# Substitutions in an antibody Fv directed at Salmonella typhi CsgE

The surface covered by the binder on CsgE, a curli production assembly/transport component of Salmonella typhi, spans strands, neighbouring loops and one side of a helix. It combines exposed aromatic side chains with several basic ones. Every structure and outcome described here was computed, and none rests on a binding measurement.

Target sequence: NEVEVEVPGLLTDHTVSSIGHEFYRAFSDKWESEYTGNLTINERPSARWGSWITITVNQDVIFQTFLFPMKRDFEKTVVFALAQTEEALNRRQIDQTLLSTSDLARDEF

Starting Fv: VH: QVQLVQSGAEVKKPGASVKVSCKASGYTFTDHGIHWVRQAPGQGLEWMGYIDPEDGDAKYAQNFQDRVTMTRDTSISTAYMELSRLRSDDTAVYYCARSGDDIFLRPFAYWGQGTTVTVSS VL: DIVMSQSPSSLSASVGDRVTITCKSSQSIRDSIQQKNYLAWYQQKPGKSPKLLIYWAKKLDSGVPDRFSGSGSGTDFTLTISSLQPEDFATYYCQQSFEGFTFGQGTKLEIK

Predicted complex (target, then binder):
């Protein structure tokens, strides 16, 4: 008797700097979502100012922020990223459902 | 309620250093970064850098990297900016500033009253 | 670095006039995902510290009169004073906080 195990969503680390890797670790430690697809966390470093972080689904950017490397702003940025990514994923699902429902409704008229 | 109160005016000779203080009140000092901005007479605003008061880490604008040091003393909720090897074109009003409560590096909602530093021979 | 350019450098206007000041960034300062522009406007009167008027391009800071408004997106931004008052004599600065912190050079508004 085999048990089907639903594969959880994957977070992929495409960060490159130490602060970027810290962001990935903090995000992944707290990421508790029912989303089963893959998210990628990407980084464009800036030597003076920190890094640009983007979170993508199938190359679509669903969240982005400048990650300022100060401790207080870093922690707040991670918390905000968690919330906004979940919200963006939910909107993405709702939009896809509405498009499918709208198409069916029009066809049945 | 949030207040930033700066030290008084300074007159310095070229080659000297100046250290400006900024005492914060009305909030938890370590919760927000302190920025430093200067304004030469008749000129616009120039960002110099900022400090995270929790751990004392600072970042400086390139123009000031080799001459500026930003520090703080959390026991008295005070930030400091020290500019060394002063030149006459460092004559300016120096401001400390804090962002609003927003986590997105929102612009400077709170400003100190400014400290005039005059550098003359 | 992102360069902020203001126009005009100075202008004179009469009480009651509608005044428009523009600010352009050298690259987009818009976050299209969160639909925010990291653009602020400050007012500075002679001998005083700057005062925040508008942040996120369009949102008035607490206590700012509603004759002030902000508009624009991406690279092009405008501060409008709908009916100029004598106390609006000041220099106005835009500032980006999208990547680093850069101020425009200022626009001096003279009432006459």
């Amino acid at each position: 008797n085999e048990v089907e195990v639903e594969v959880p969503g994957l977070l992929t680390d495409h960060t490159v700097s130490s602060i970027g890797h810290e962001f990935y670790r903090a995000f992944s430690d707290k990421w508790e979502s029912e989303y089963t697809g893959n998210l990628t966390i990407n980084e464009r470093p800036s030597a003076r100012w920190g890094s640009w972080i983007t979170i993508t689904v199938n190359q679509d950017v669903i969240f982005q922020t400048f990650l300022f490397p100060m401790k207080r702003d870093f922690e707040k940025t991670v918390v905000f990223a968690l919330a906004q990514t979940e919200e963006a994923l939910n909107r993405r699902q709702i939009d896809q459902t509405l498009l499918s429902t709208s198409d069916l409704a029009r066809d049945e008229f | 309620q949030v207040q930033l109160v700066q030290s008084g005016a300074e007159v310095k000779k070229p080659g000297a250093s100046v250290k400006v203080s900024c005492k914060a009140s009305g909030y938890t000092f370590t919760d927000h970064g302190i920025h430093w901005v200067r304004q030469a007479p008749g000129q616009g605003l120039e960002w110099m850098g900022y400090i995270d008061p929790e751990d004392g880490d600072a970042k400086y604008a390139q123009n000031f990297q080799d001459r500026v040091t930003m520090t703080r003393d959390t026991s008295i909720s005070t930030a400091y900016m020290e500019l060394s090897r002063l030149r006459s074109d460092d004559t300016a009003v120096y401001y400390c500033a804090r962002s609003g409560d927003d986590i997105f590096l929102r612009p400077f909602a709170y400003w100190g009253q400014g400290t005039t530093v005059t550098v003359s021979s | 670095d992102i360069v902020m350019s203001q126009s005009p450098s100075s202008l004179s206007a009469s009480v009651g006039d509608r005044v428009t000041i523009t600010c352009k960034s050298s690259q987009s300062i818009r976050d299209s995902i969160q639909q925010k522009n990291y653009l602020a406007w400050y007012q500075q009167k002679p001998g005083k510290s700057p005062k925040l008027l508008i942040y996120w391009a369009k949102k008035l800071d607490s206590g700012v009169p509603d004759r002030f408004s902000g508009s624009g997106s991406g690279t092009d931004f405008t501060l409008t004073i709908s009916s100029l008052q004598p106390e609006d004599f000041a220099t106005y600065y835009c500032q980006q906080s999208f990547e680093g912190f850069t101020f425009g050079q200022g626009t001096k508004l003279e009432i006459k």

Numbering is sequential along each chain rather than by an antibody scheme. Binder residues are labelled heavy-chain or light-chain; unlabelled residues belong to CsgE. Each design was compared with the parent sequence, meaning the best design up to that point.

## Design 1

Heavy-chain D31H, D52K and F104I replaced residues that touched R72, M70/K71 and F80, respectively. Predicted binding was level with the parent sequence, which was retained. The Fv adopted a different pose, with the histidine reaching Q84 and E87, the lysine hydrogen-bonding to T77, and the isoleucine against W52 and F66. The tie therefore said little about tolerance in the original pose.

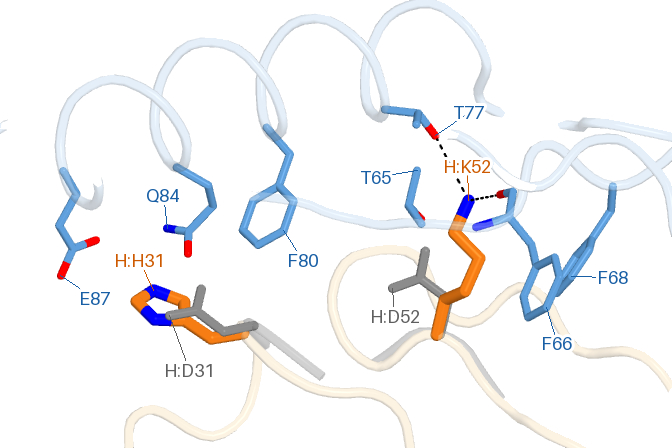
Heavy-chain D52K and D31H near F66, F68, T77, F80, Q84 and E87, with the old binder overlaid on the new pose (old side chains gray, new orange, target blue). The close-ups each come from a single predicted structure, whose polar contacts are dashed; a bond that most other predictions lack is treated as absent in the text.

## Design 2

Heavy-chain A109L was combined with light-chain Q35G and F101Y; only the last position had a steady contact, with F68. This binder was predicted to engage CsgE more tightly and became the parent sequence. The tyrosine kept F68, the other two sites stayed off the target, and light-chain E99 gained S46. No single substitution could be credited.

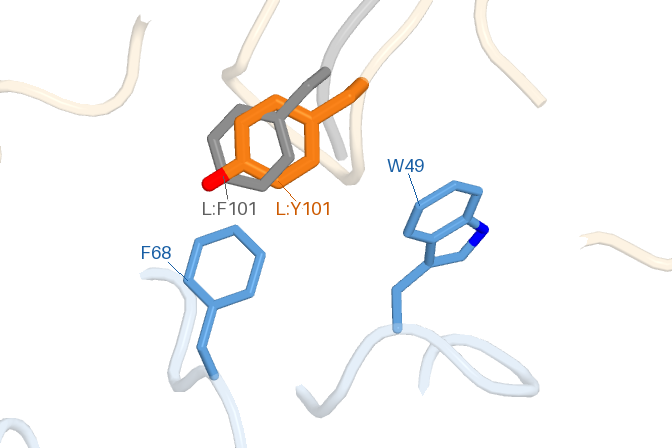
Light-chain F101Y beside W49 and F68.

## Design 3

Light-chain G100W replaced a glycine that grazed W49 and F68. The result was a comparable predicted hit and was not carried forward. Tryptophan contacted R48, W49, F66, F68 and P69, but losses elsewhere, including the salt bridge from light-chain E99 to R44, may have offset this.

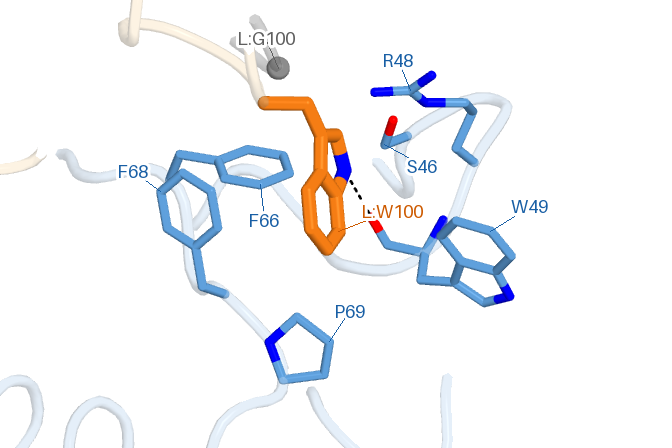
Light-chain G100W among R48, W49, F66, F68 and P69.

## Design 4

Heavy-chain Y50I altered a contact with M70, light-chain E99Q a salt bridge to R44, and light-chain Y101V a contact with F68. Modelled binding fell, and the parent sequence stood. The pose shifted; isoleucine touched F68 and M70, but glutamine lost R44 and valine lost F68. Removing a charge and two aromatic rings plausibly loosened the fit.

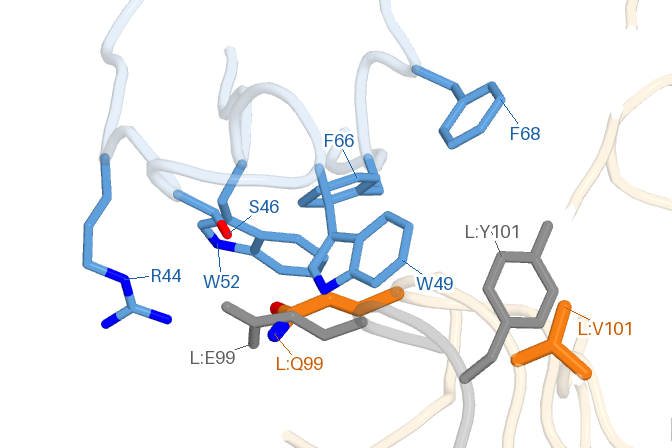
Light-chain E99Q and Y101V with R44, S46, F66 and F68.

## Design 5

Heavy-chain R106Y replaced a CDR-H3 arginine lying against F68. The binder was predicted to engage far less tightly and was dropped. No reliable pose emerged, so the cause was uncertain, although a rigid, neutral ring may be a poor substitute for arginine's flexible reach and charge.

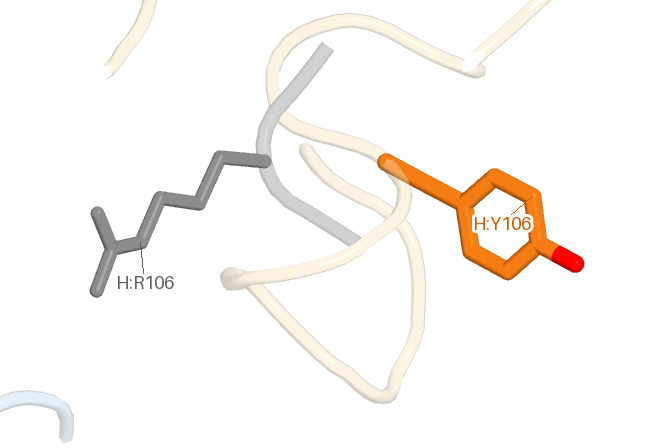
Heavy-chain R106Y, with the old binder overlaid on the new pose and no target residue near enough to draw.

## Design 6

Light-chain Y101R removed a ring that rested on F68. The design was a comparable predicted hit, leaving the parent sequence in place. Arginine also lay against F68, suggesting that a long side chain with a flat end could stand in for a ring.

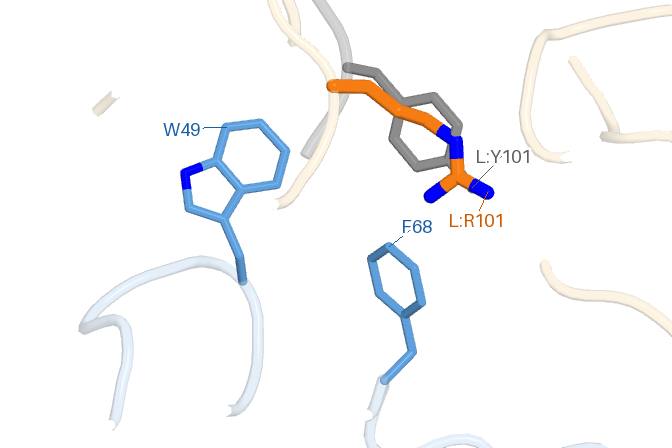
Light-chain Y101R beside W49 and F68.

## Design 7

Heavy-chain D31S removed the partner of R72, light-chain I33Y enlarged a residue touching I62, F63 and Q64, and light-chain G100F added a ring near W49 and F68. Computed binding went down, and the substitutions were discarded. The Fv could not be placed with confidence, so lost charge and crowding remained conjectures.

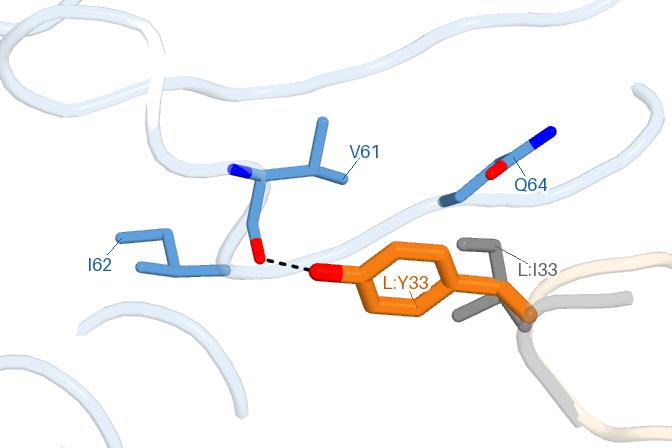
Light-chain I33Y near V61, I62 and Q64, with the old binder overlaid on the new pose.

## Design 8

Light-chain Y101F restored the starting residue at a contact with F68. The binder was predicted to engage as tightly as the parent sequence, so tyrosine stayed. Phenylalanine preserved the contact. The hydroxyl thus appeared dispensable, and the gain in design 2 more likely came from heavy-chain A109L, light-chain Q35G or both.

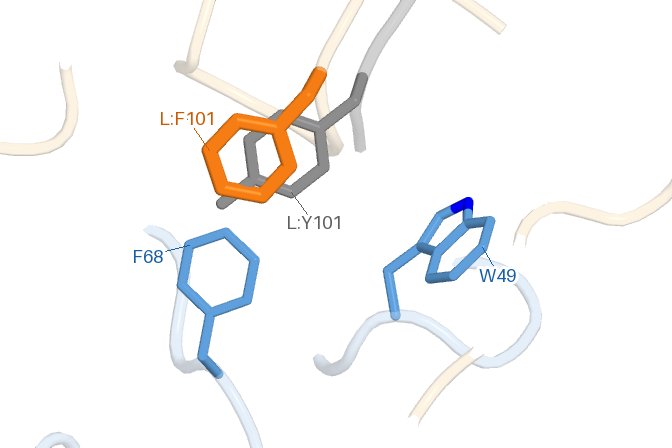
Light-chain Y101F beside W49 and F68.

## Design 9

Heavy-chain D55E lengthened an acid paired with K71, and light-chain R30Y changed a residue without a lasting contact. The design was a stronger predicted hit and became the parent sequence. Glutamate only brushed K71 and tyrosine stayed off the target, while heavy-chain I103 gained F80 and light-chain Q34 hydrogen-bonded to Q84. The benefit may have been indirect, through closer seating on the helix.

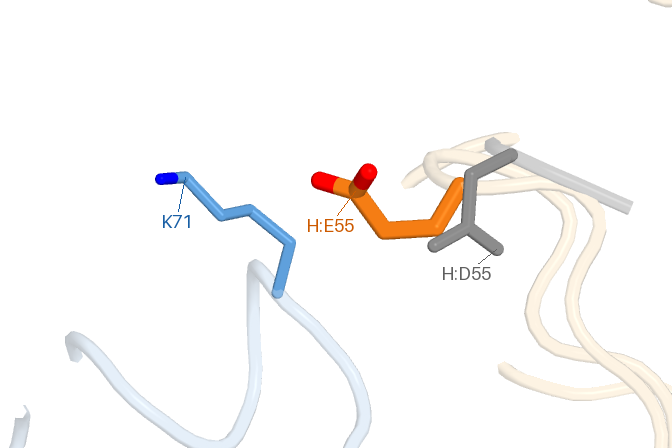
Heavy-chain D55E beside K71.

## Design 10

Light-chain G100P replaced a glycine in marginal contact with W49. Predicted binding was probably down, and the parent sequence was kept. Proline met W49, F66 and F68, but heavy-chain D31, W47 and Y50 lost interactions with R72, W49 and M70, respectively, which may have outweighed the gain.

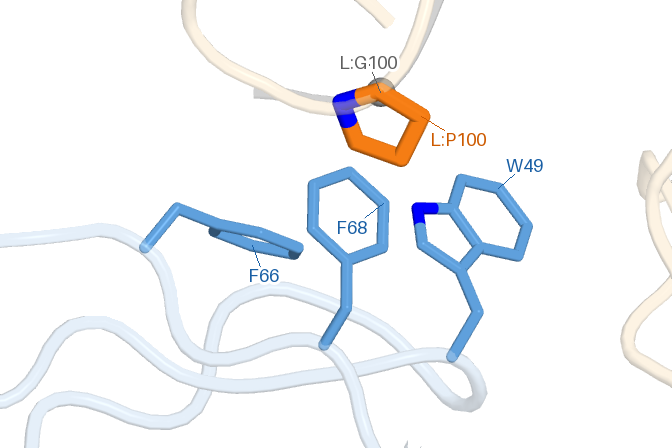
Light-chain G100P with W49, F66 and F68.

## Design 11

Light-chain G100P, at the edge of W49, was combined with heavy-chain G100S and P107I, two CDR-H3 sites lacking steady contacts. The binder was predicted to engage slightly more tightly and became the parent sequence. Proline lay against F66 and F68, and its backbone hydrogen-bonded to W49. Given design 10, the heavy-chain pair, still off the target, probably helped, perhaps by reshaping CDR-H3.

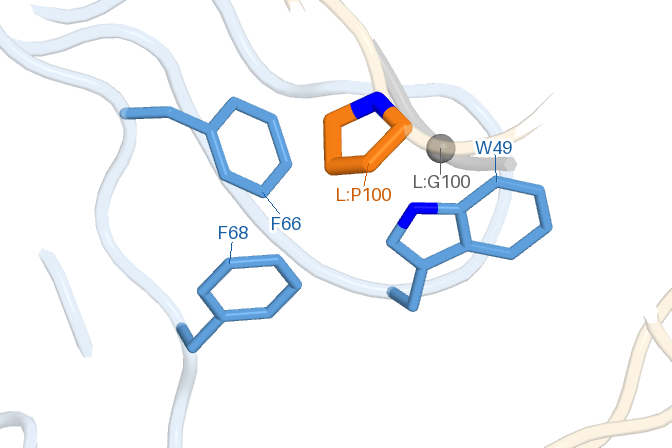
Light-chain G100P with W49, F66 and F68.

## Design 12

Heavy-chain S99T added a methyl group at a site with no persistent target contact. The design was a stronger predicted hit and was adopted as the parent sequence. Threonine also stayed off the target, but heavy-chain Y50 gained a hydrogen bond to the M70 backbone and heavy-chain E54 a salt bridge to K71. The branched side chain may have steadied the surrounding loops.

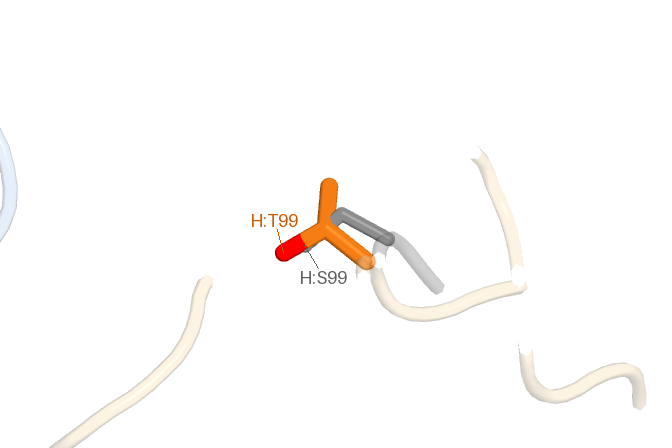
Heavy-chain S99T, with no target residue near enough to draw.

## Design 13

Heavy-chain I107L and light-chain G35R and N37D changed three residues without steady contacts. Modelled binding fell sharply, and none was kept. The new residues likewise stayed clear of CsgE, yet heavy-chain D31 lost its R72 salt bridge and heavy-chain Y50 lost W49 and its M70 hydrogen bond. Altered loop conformation was a possible cause.

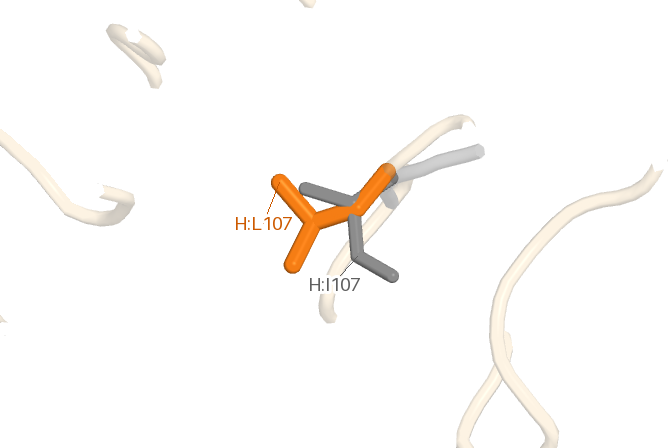
Heavy-chain I107L, with no target residue in drawing range.

## Design 14

Heavy-chain D102E changed a noncontacting residue, light-chain I33L one touching V61, F63 and Q64, and light-chain E99D one bonded to R44 and S46. The binder was predicted to engage far less tightly and was set aside. Heavy-chain E102 remained off the target and leucine kept the strand contacts, while aspartate held S46 but lost R44. The shorter acid may have lacked reach, though its effect was not isolated.

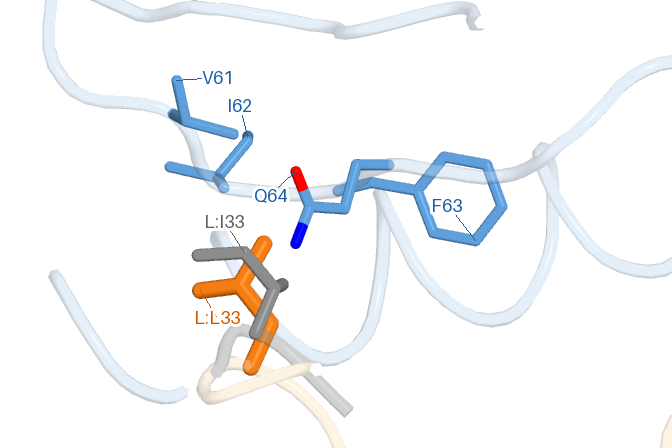
Light-chain I33L against V61, I62, F63 and Q64.

## Design 15

Light-chain D31N neutralized a residue hydrogen-bonded to Q64, while light-chain Y30R and G35R altered noncontacting sites. The design was a much weaker predicted hit and was discarded. Asparagine still bonded to Q64, neither arginine settled on the target, and heavy-chain W47 and Y50 lost W49. A more positive CDR-L1 may have been unfavorable; light-chain G35R was also present in design 13.

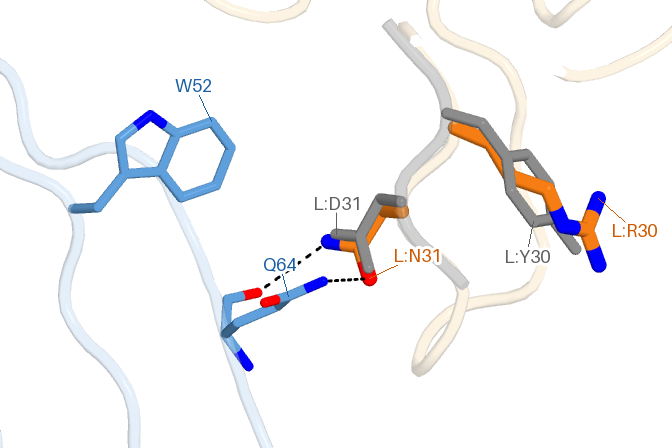
Light-chain D31N and Y30R with W52 and Q64.

## Design 16

Heavy-chain Y50V, K59I and R106L replaced residues touching W49/M70, W49/P69 and F68, respectively. Computed binding dropped steeply, and the parent sequence stood. Isoleucine spread across W49, F68, P69 and M70, but valine lost W49 and the M70 hydrogen bond, and leucine missed F68. Added hydrophobic contact apparently could not compensate for the shorter side chains.

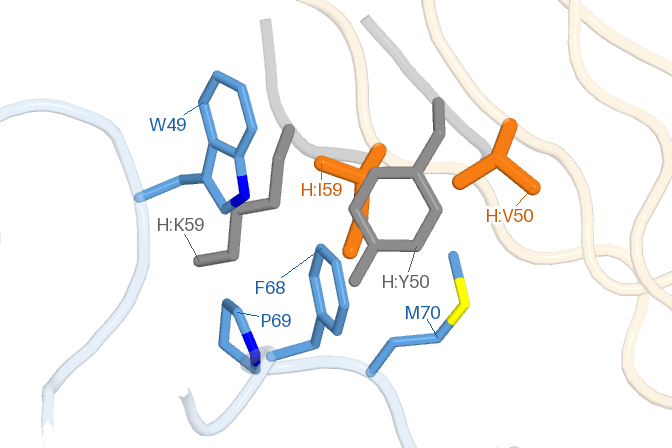
Heavy-chain K59I and Y50V with W49, F68, P69 and M70.

## Design 17

Heavy-chain I103Y enlarged a residue lying on D73 and K76, and light-chain T102W enlarged one without a steady contact. The binder was predicted to engage much less tightly and was dropped. Tyrosine added F68 and tryptophan reached R48, but heavy-chain D31 lost its R72 salt bridge and heavy-chain Y50 its M70 hydrogen bond. The extra bulk may have displaced these interactions.

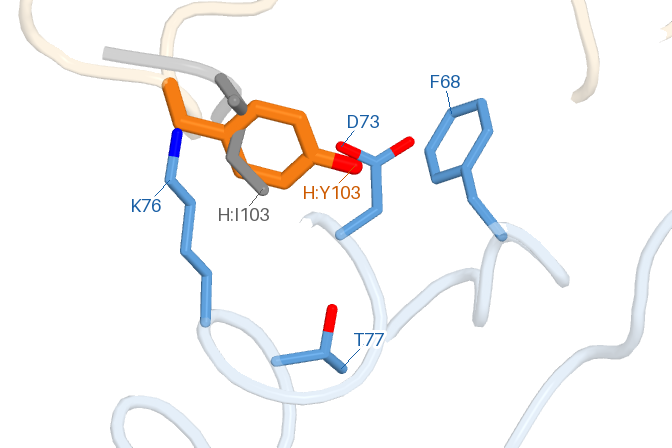
Heavy-chain I103Y with F68, D73, K76 and T77.

## Design 18

Heavy-chain T99K and I107V, both at noncontacting sites, accompanied light-chain D31N at the Q64 contact. The design was a comparable predicted hit and was not adopted. Lysine formed a salt bridge with D73, without net benefit, and asparagine bonded to the Q64 backbone. Its apparent tolerance here pointed toward the arginine substitutions as the liability in design 15.

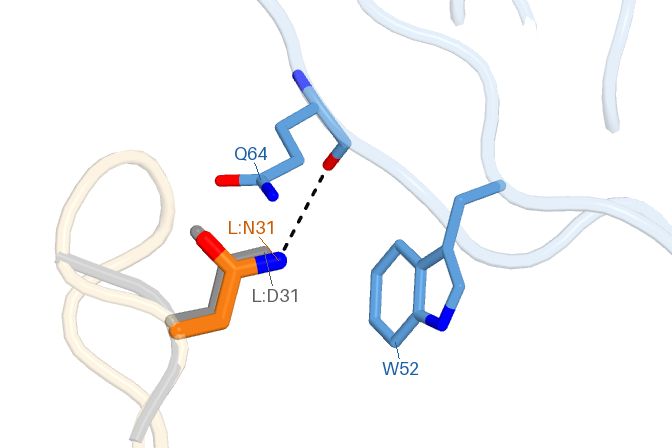
Light-chain D31N with W52 and Q64.

## Design 19

Light-chain I33L, Q34M and F98Y changed residues touching V61/F63/Q64, F80 and W52, respectively. Predicted binding went down, and the parent sequence was retained. All three kept their partners, but heavy-chain E54 and E55 lost their salt bridges to K71. The local contacts did not explain the decline.

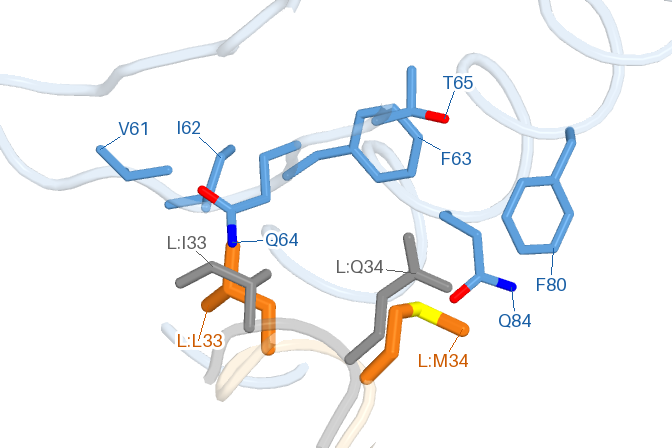
Light-chain I33L and Q34M with V61, F63, Q64, F80 and Q84.

## Final design and target preferences

Design 12 was the best overall, with a confidently modelled interface and predicted binding far stronger than the starting Fv. It carried heavy-chain D55E, S99T, G100S, P107I and A109L, and light-chain R30Y, Q35G, G100P and F101Y.

Final Fv: VH: QVQLVQSGAEVKKPGASVKVSCKASGYTFTDHGIHWVRQAPGQGLEWMGYIDPEEGDAKYAQNFQDRVTMTRDTSISTAYMELSRLRSDDTAVYYCARTSDDIFLRIFLYWGQGTTVTVSS VL: DIVMSQSPSSLSASVGDRVTITCKSSQSIYDSIQGKNYLAWYQQKPGKSPKLLIYWAKKLDSGVPDRFSGSGSGTDFTLTISSLQPEDFATYYCQQSFEPYTFGQGTKLEIK

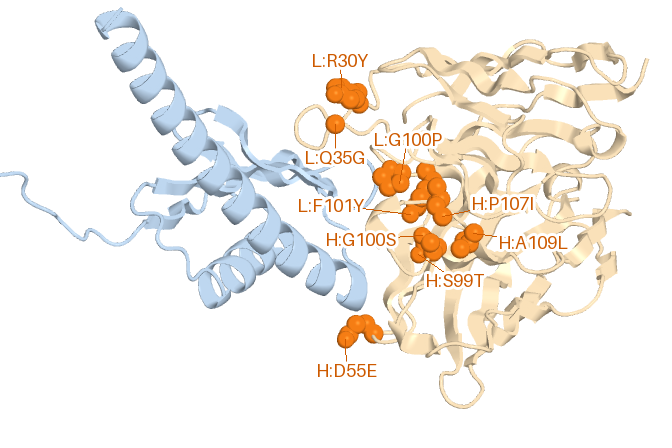
The final complex, with CsgE pale blue, the binder pale orange and side chains differing from the start as orange spheres.

The predictions favored close coverage of W49, F66, F68 and M70 by heavy-chain Y50 and R106 and light-chain P100 and Y101. Heavy-chain 106 had the clearest preference, for arginine. Light-chain 101 accepted tyrosine, phenylalanine or arginine, whereas light-chain P100 featured in a gain only alongside CDR-H3 substitutions.

Around this patch, the favored design paired acids with the target's bases: heavy-chain D31, E54 and E55 with K71 and R72, and light-chain E99 with R44. Hydrophobic heavy-chain I103 and F104 covered the helix, while light-chain I33 and F98 covered the strands and light-chain D31 hydrogen-bonded to Q64. Supporting residues also mattered, most clearly threonine at heavy-chain 99.

The predictions disfavored designs that shortened or neutralized light-chain E99, replaced light-chain I33, made heavy-chain Y50 aliphatic, added arginine to CDR-L1, or enlarged heavy-chain 103 and light-chain 102, although all of these were tested only in combinations. New contacts offered little when established salt bridges and hydrogen bonds were lost in exchange.